# Antibody substitutions against major sperm protein isoform alpha

An aspartate at the end of a β-strand, just before two prolines, marked the site where the starting antibody Fv sat on major sperm protein isoform alpha from Rhabditida. All structures and binding effects here were computed, not measured.

Target sequence: MAQSVPPGDINTQPSQKIVFNAPYDDKHTYHIKITNAGGRRIGWAIKTTNMRRLSVDPPCGVLDPKEKVLMAVSCDTFNAATEDLNNDRITIEWTNTPDGAAKQFRREWFQGDGMVRRKNLPIEYNL

Starting Fv: VH: QVQLVQSGAEVKKPGASVKVSCKASGYNFTDYFMHWVRQAPGQRPEWMGWIYAEDGLTKYSQKFQDRVNLTRDTSASTVFMELINLRFEDTAIYYCIRRHADNPWGQGTLVTVSS VL: EIVLTQSPLSLPVTLGQPASISCRSSQDLSDLAGQSYLNWFQQRPGQSPRRLIYKGSIRDSGVPDRFSGSGSGTDFTLRISRVEAEDIGVYYCMQSLTTEFTFGQGTRLEIK

The two are predicted to dock like this:
Amino acid sequence: MAQSVPPGDINTQPSQKIVFNAPYDDKHTYHIKITNAGGRRIGWAIKTTNMRRLSVDPPCGVLDPKEKVLMAVSCDTFNAATEDLNNDRITIEWTNTPDGAAKQFRREWFQGDGMVRRKNLPIEYNL
Amino acid sequence: QVQLVQSGAEVKKPGASVKVSCKASGYNFTDYFMHWVRQAPGQRPEWMGWIYAEDGLTKYSQKFQDRVNLTRDTSASTVFMELINLRFEDTAIYYCIRRHADNPWGQGTLVTVSS
Amino acid sequence: EIVLTQSPLSLPVTLGQPASISCRSSQDLSDLAGQSYLNWFQQRPGQSPRRLIYKGSIRDSGVPDRFSGSGSGTDFTLRISRVEAEDIGVYYCMQSLTTEFTFGQGTRLEIK
């Protein structure tokens, strides 16, 4: 049984929320800079609450200490008058990579006994 | 609407260098990565590297890291790809591609290396 | 590095007949939600590549419905239900799971 060490911190820019602005009759893209602020290589991945409206690119990756990635969050067109604007978010998940692993994302890293940390970035839709 | 407009075709001799420009419009230039790929005749497109427009951070493929340099001029919304010590096998069409969303491509720049 | 292997590399077809192109990845291209980050591009003679399909099966805007993508994980297929003359060109698969782009060798589609 491997001893699980918690992953270090990440920093995100923006740190609090993602804001999209009206009108929503055209696609919008906003970018999140994710930085590995810890001392170990991490695997990271994104989950979204609304996979029809929201998409991300890239959806996952590997970051060495101090390394960064720009991750795009896109919002497709939708009818703001009829659809729920509350409770959308992206969730950044990350975990330490196994010792000796190649620098390529593997979803198995999130399925084992290792600790997974999470950070939510709520989506705000200005009208 | 996003447009990536590249500089015109170049003819170079072996040992020379080439610098290809890619001028972006229709989006916030500093928020995106710009990728460069090339396509030699009859070959698959081949990734060369990317540059992050905000801070100039780059990553290069192992094959090109000793010969390629990516830079940008944020005031002109333009990315530059420089390839040095040209060889005959560097004859290709070079493309810039904005990463994220719909991945628009520039129109391509033919670089011909000949004696 | 992720390697994409296409088959066949050359595909002669008769107009109006279906065509299928296969792409195999050396690694699983899925995110945690099971979405596959495999794209299909069409390159007509003398043109830059145009994306047809993303996330394995979603058609880009303006792409005719005779094009479809299927598969997941490591094995993917592009299908043209009825080949038309304008479909002549080279078709590439490309992965976008990572921050680097990786392309297959291409499949040259031509009319018999």

Numbering runs sequentially along each chain. Antibody residues are labelled heavy or light, and all others belong to the target. Each candidate was built on, and compared with, the baseline: the best design up to that point.

## Heavy D31R/A101L and light D31S

Heavy D31 grazed H31, heavy A101 grazed T29 and S74, and light D31 rested on P59. The candidate showed reduced predicted binding and was set aside.

Heavy R31 and heavy L101 made only glancing contacts, while light S31 stayed on P59. Hydrogen bonds appeared elsewhere on the light chain, but heavy Y32 left T29. No single cause was isolated.

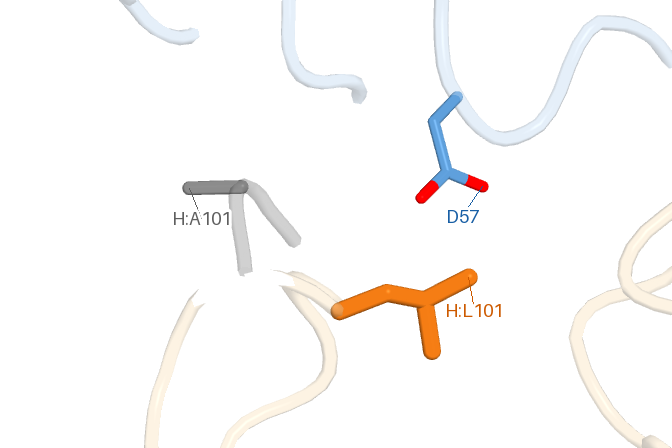
Heavy A101L near target D57, with the old binder laid onto the new pose; close-ups show old side chains in gray, new ones in orange and target residues in blue. In every panel, a dashed line is a polar contact in that particular model; only those that persist from model to model count as bonds in the text.

## Heavy H100M

Heavy H100, in CDR-H3, lay against H31, D57 and A72 and hydrogen-bonded to D57. Set against the baseline, the methionine candidate was predicted to be far inferior, and it was dropped.

It could not be placed reliably on the target. Methionine cannot replace the histidine's side-chain hydrogen bond, which this version of the interface may have needed.

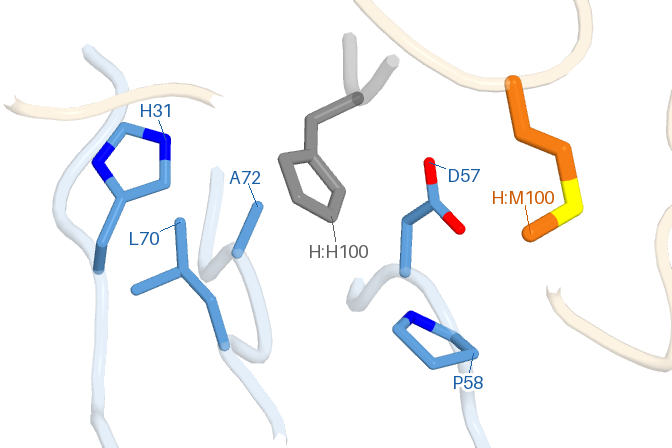
Heavy H100M laid onto the earlier design's pose, with target H31, D57, P58, L70 and A72.

## Heavy L57D and light A33L

Heavy L57, in CDR-H2, had no stable contact, and light A33, in CDR-L1, just reached M51. Modelled binding was stronger, and this candidate became the baseline.

Heavy D57 and nearby heavy D55 formed salt bridges with K68, while light L33 packed against M51 and K47. Heavy H100 lost its hydrogen bond. Charge pairing and added hydrophobic contact could each have helped.

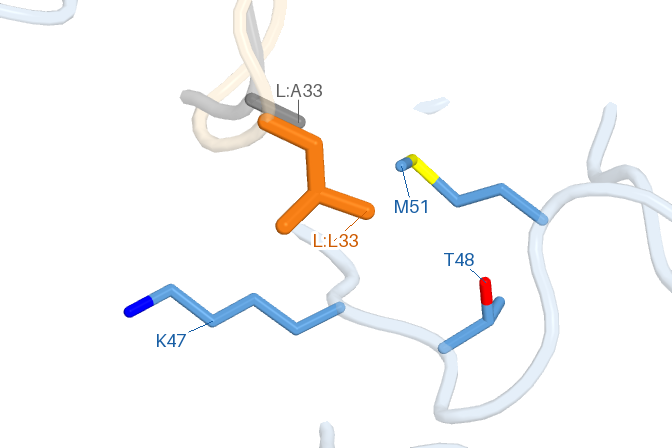
Light A33L with target K47, T48 and M51.

## Light Q35W

Light Q35, in CDR-L1, leaned on M51. Next to the baseline, the tryptophan candidate was expected to bind worse, so glutamine stayed.

Tryptophan still touched M51, but both heavy-chain salt bridges to K68 disappeared. The bulky ring may have shifted the whole Fv without finding a new partner.

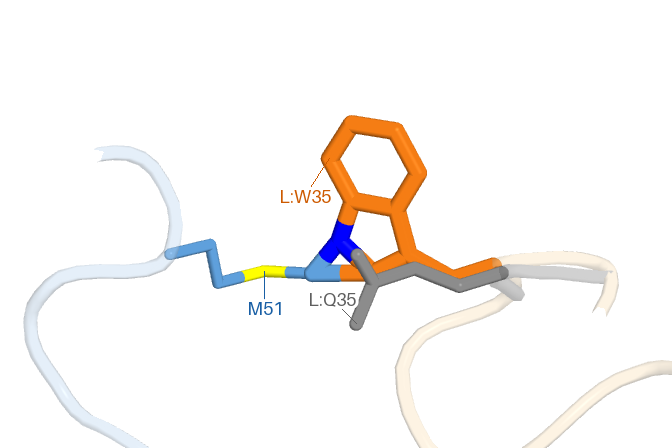
Light Q35W beside target M51.

## Heavy D31E/F33K and light T99E

In CDR-H1, heavy D31 brushed H31 and L70, and heavy F33 packed on L70. Light T99, in CDR-L3, skimmed P58 and V69. The computed outcome was an improvement, and all three substitutions were carried forward.

Heavy E31 made a backbone hydrogen bond to H31, and light E99 settled against P58. Heavy K33 kept the L70 packing and added a hydrogen bond to its backbone, which phenylalanine's ring cannot form. That plausibly helped, although the substitutions were not separated.

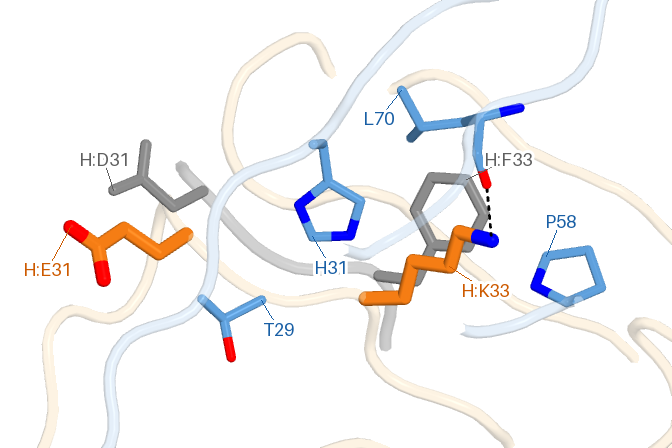
Heavy F33K and D31E with target T29, H31, P58 and L70, the old binder laid onto the new pose.

## Heavy H100M on the current baseline

Heavy H100 now touched D57 and A72 and again hydrogen-bonded to D57. Against this baseline, methionine was predicted to bind better, and it was adopted.

Heavy M100 stretched across S55, V56, D57, A72 and S74, and its backbone hydrogen-bonded to K27. Light D28 also packed against R107. The same substitution had been very costly earlier, so the intervening changes probably supported a pose in which broad, flexible packing outweighed the histidine's hydrogen bond.

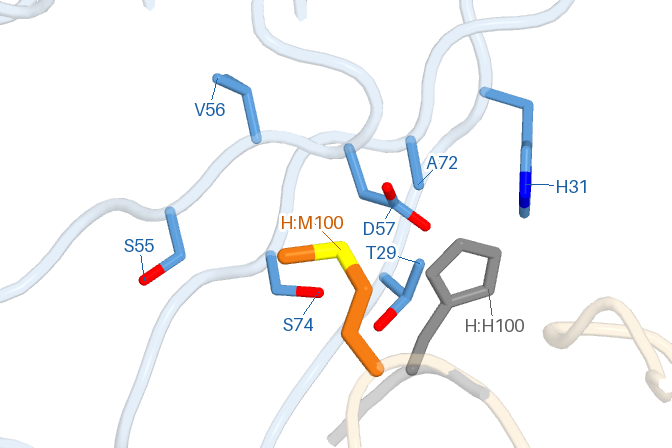
Heavy H100M with target T29, H31, S55, V56, D57, A72 and S74.

## Heavy Y52F/A101P/N103A

Heavy Y52, in CDR-H2, packed on H31 and L70 and hydrogen-bonded to H31. Heavy A101 and N103 had no lasting contacts. The candidate showed essentially unchanged predicted binding and was not kept.

Heavy F52 retained the packing, heavy P101 reached K27, and heavy A103 stayed clear. New salt bridges to target K33 and E67 may have offset the loosened hold of heavy M100.

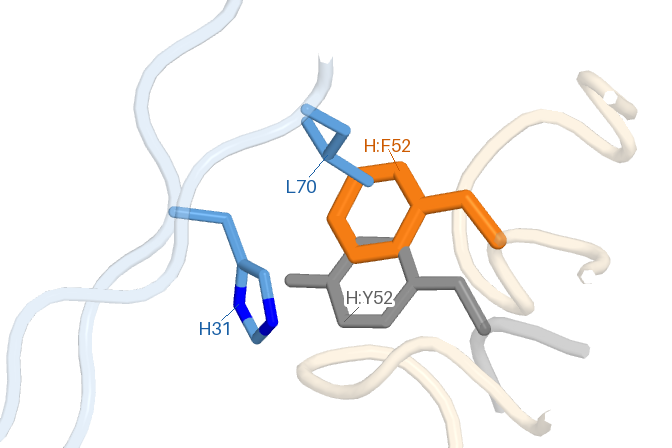
Heavy Y52F with target H31 and L70.

## Heavy Y52F

This substitution alone removed the hydroxyl from the ring lying on H31 and L70. Computed binding was indistinguishable from the baseline, which kept tyrosine.

Phenylalanine preserved the packing without the hydrogen bond to H31, suggesting that the hydroxyl contributed little.

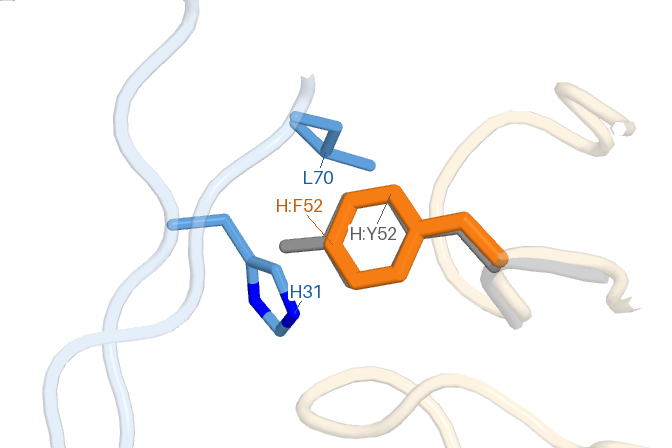
The single heavy Y52F substitution beside target H31 and L70.

## Heavy E31D

Heavy E31 only grazed T29 and H31 in this baseline. Predicted binding with aspartate was on par, and glutamate remained.

Heavy D31 made a backbone hydrogen bond to H31, and heavy Y32 bonded to T29, while light Q27 lost its bond to Q104. Either acid seemed acceptable, so the earlier heavy D31E probably mattered little.

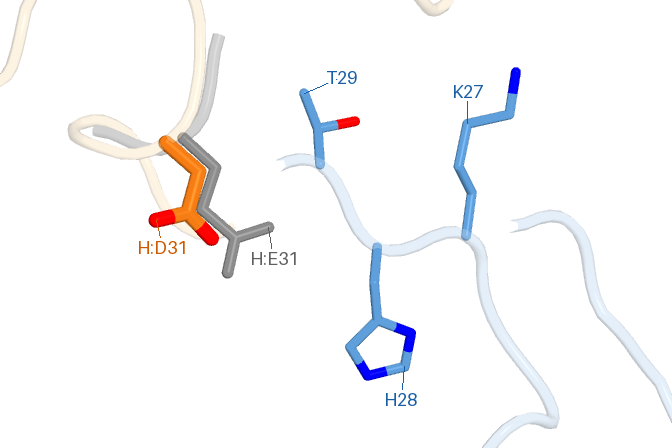
Heavy E31D near target K27, H28 and T29.

## Heavy M100G

Heavy M100 covered the strand surface from S55 to D57, along with A72 and S74. The glycine candidate was modelled to bind worse and was discarded.

Glycine held no steady contact, and light-chain contacts with R107, T48 and S55 also went. The methionine side chain apparently both filled this surface and steadied the wider pose.

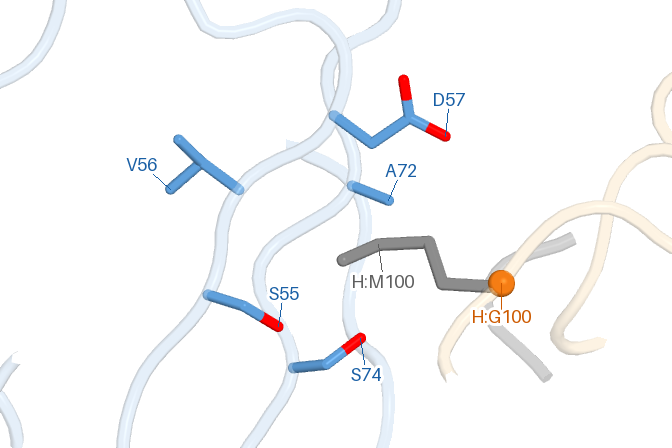
Heavy M100G with target S55, V56, D57, A72 and S74.

## Heavy Y32P and light D28S/E99L

Heavy Y32 rested on T29, light D28 formed a salt bridge with R107, and light E99 lay on P58. The predicted outcome was a large loss, so the baseline stood.

Light L99 still packed on P58, but light S28 barely reached R107 and heavy P32 no longer lay on T29. Losing the charge pair and forcing proline into CDR-H1 were both plausible causes.

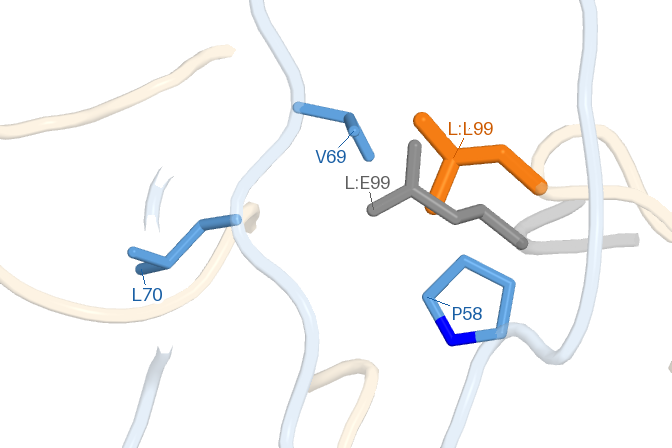
Light E99L with target P58, V69 and L70.

## Heavy K33H

Heavy K33 packed on H31 and L70 and hydrogen-bonded to the L70 backbone. Histidine came out worse in the prediction, and lysine was retained.

Heavy H33 still touched L70 but bonded to H31 instead, and heavy M100 lost part of its footprint. Like phenylalanine before it, the ring seemed unable to supply lysine's long reach to the backbone.

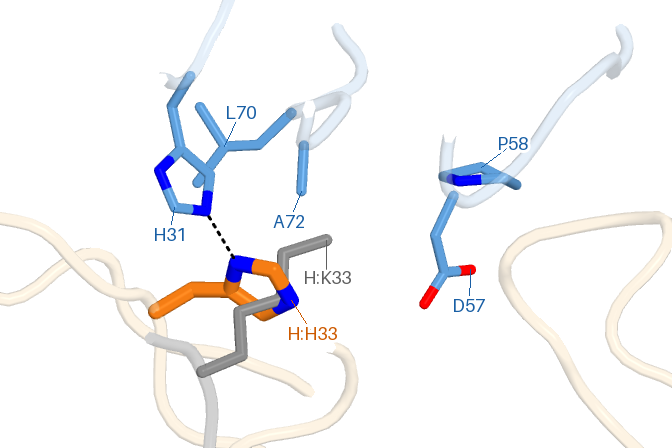
Heavy K33H with target H31, D57, P58, L70 and A72.

## Heavy A101P and light D60A

Neither heavy A101 nor light D60, in CDR-L2, had a stable target contact. The candidate showed about the same expected binding and was not adopted.

Light A60 stayed off the target. Heavy P101 again gained K27 while heavy M100 lost K27, V56 and S74, apparently an even trade.

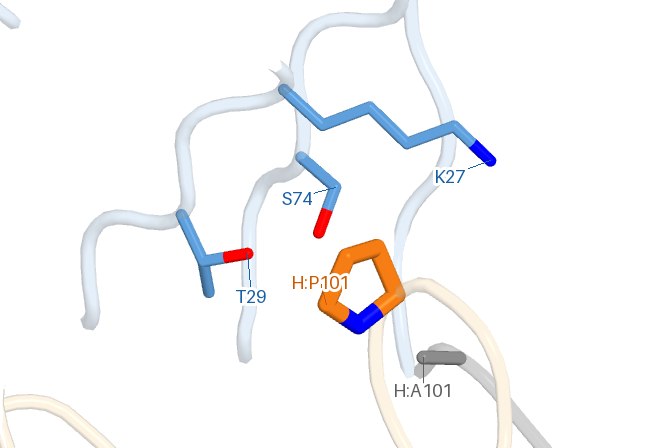
Heavy A101P with target K27, T29 and S74.

## Light Q27E/Y37W/L97N

Light Q27 hydrogen-bonded to Q104 and the F105 backbone, light Y37 sat on P59, and light L97 sat on C60. Computed binding was far inferior, and the baseline was unchanged.

Light E27 gained a salt bridge with R106 but lost both hydrogen bonds. Light W37 covered V56 and P59, while light N97 only skimmed P58, P59 and C60. Losing glutamine's donor group or leucine's hydrophobic contact may have outweighed the gains.

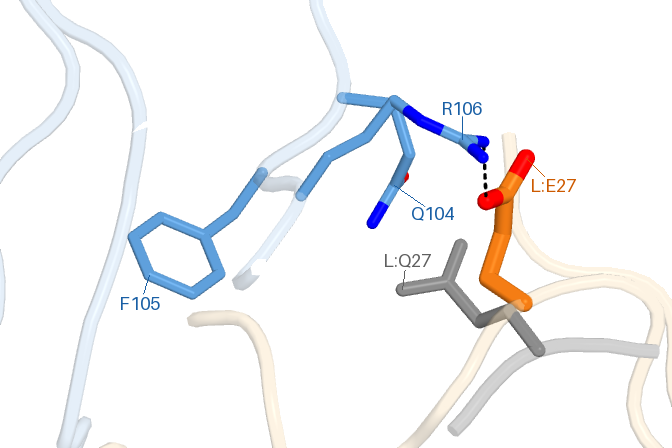
Light Q27E with target Q104, F105 and R106.

## The best design and what the target favored

The best design carried heavy D31E/F33K/L57D/H100M and light A33L/T99E. It was predicted to bind far better than the start, with a confidently modelled interface.

Final sequence: VH: QVQLVQSGAEVKKPGASVKVSCKASGYNFTEYKMHWVRQAPGQRPEWMGWIYAEDGDTKYSQKFQDRVNLTRDTSASTVFMELINLRFEDTAIYYCIRRMADNPWGQGTLVTVSS VL: EIVLTQSPLSLPVTLGQPASISCRSSQDLSDLLGQSYLNWFQQRPGQSPRRLIYKGSIRDSGVPDRFSGSGSGTDFTLRISRVEAEDIGVYYCMQSLTEEFTFGQGTRLEIK

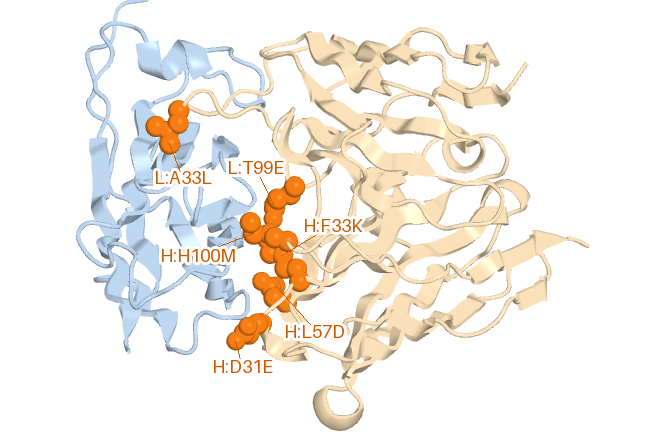
The final complex, with the target in pale blue, the binder in pale orange and side chains that differ from the start as orange spheres.

The predictions favored heavy M100 across the surface around D57, though only after other substitutions were in place, with heavy R99 pairing with that aspartate. Around H31 and L70, they favored a long hydrogen-bond donor at heavy 33 and accepted either tyrosine or phenylalanine at heavy 52. Heavy Y32 covered T29.

On the light chain, the preferred design placed leucines at 32, 33 and 97 against the K47, M51 and C60 region, an acid at 28 against R107, and glutamine at 27 against Q104 and F105. Support for these came from contacts and combined substitutions rather than single tests.

The predictions argued against glycine at heavy 100, histidine at heavy 33 and tryptophan at light 35. They also cautioned against trading away established packing and hydrogen bonds for a new salt bridge.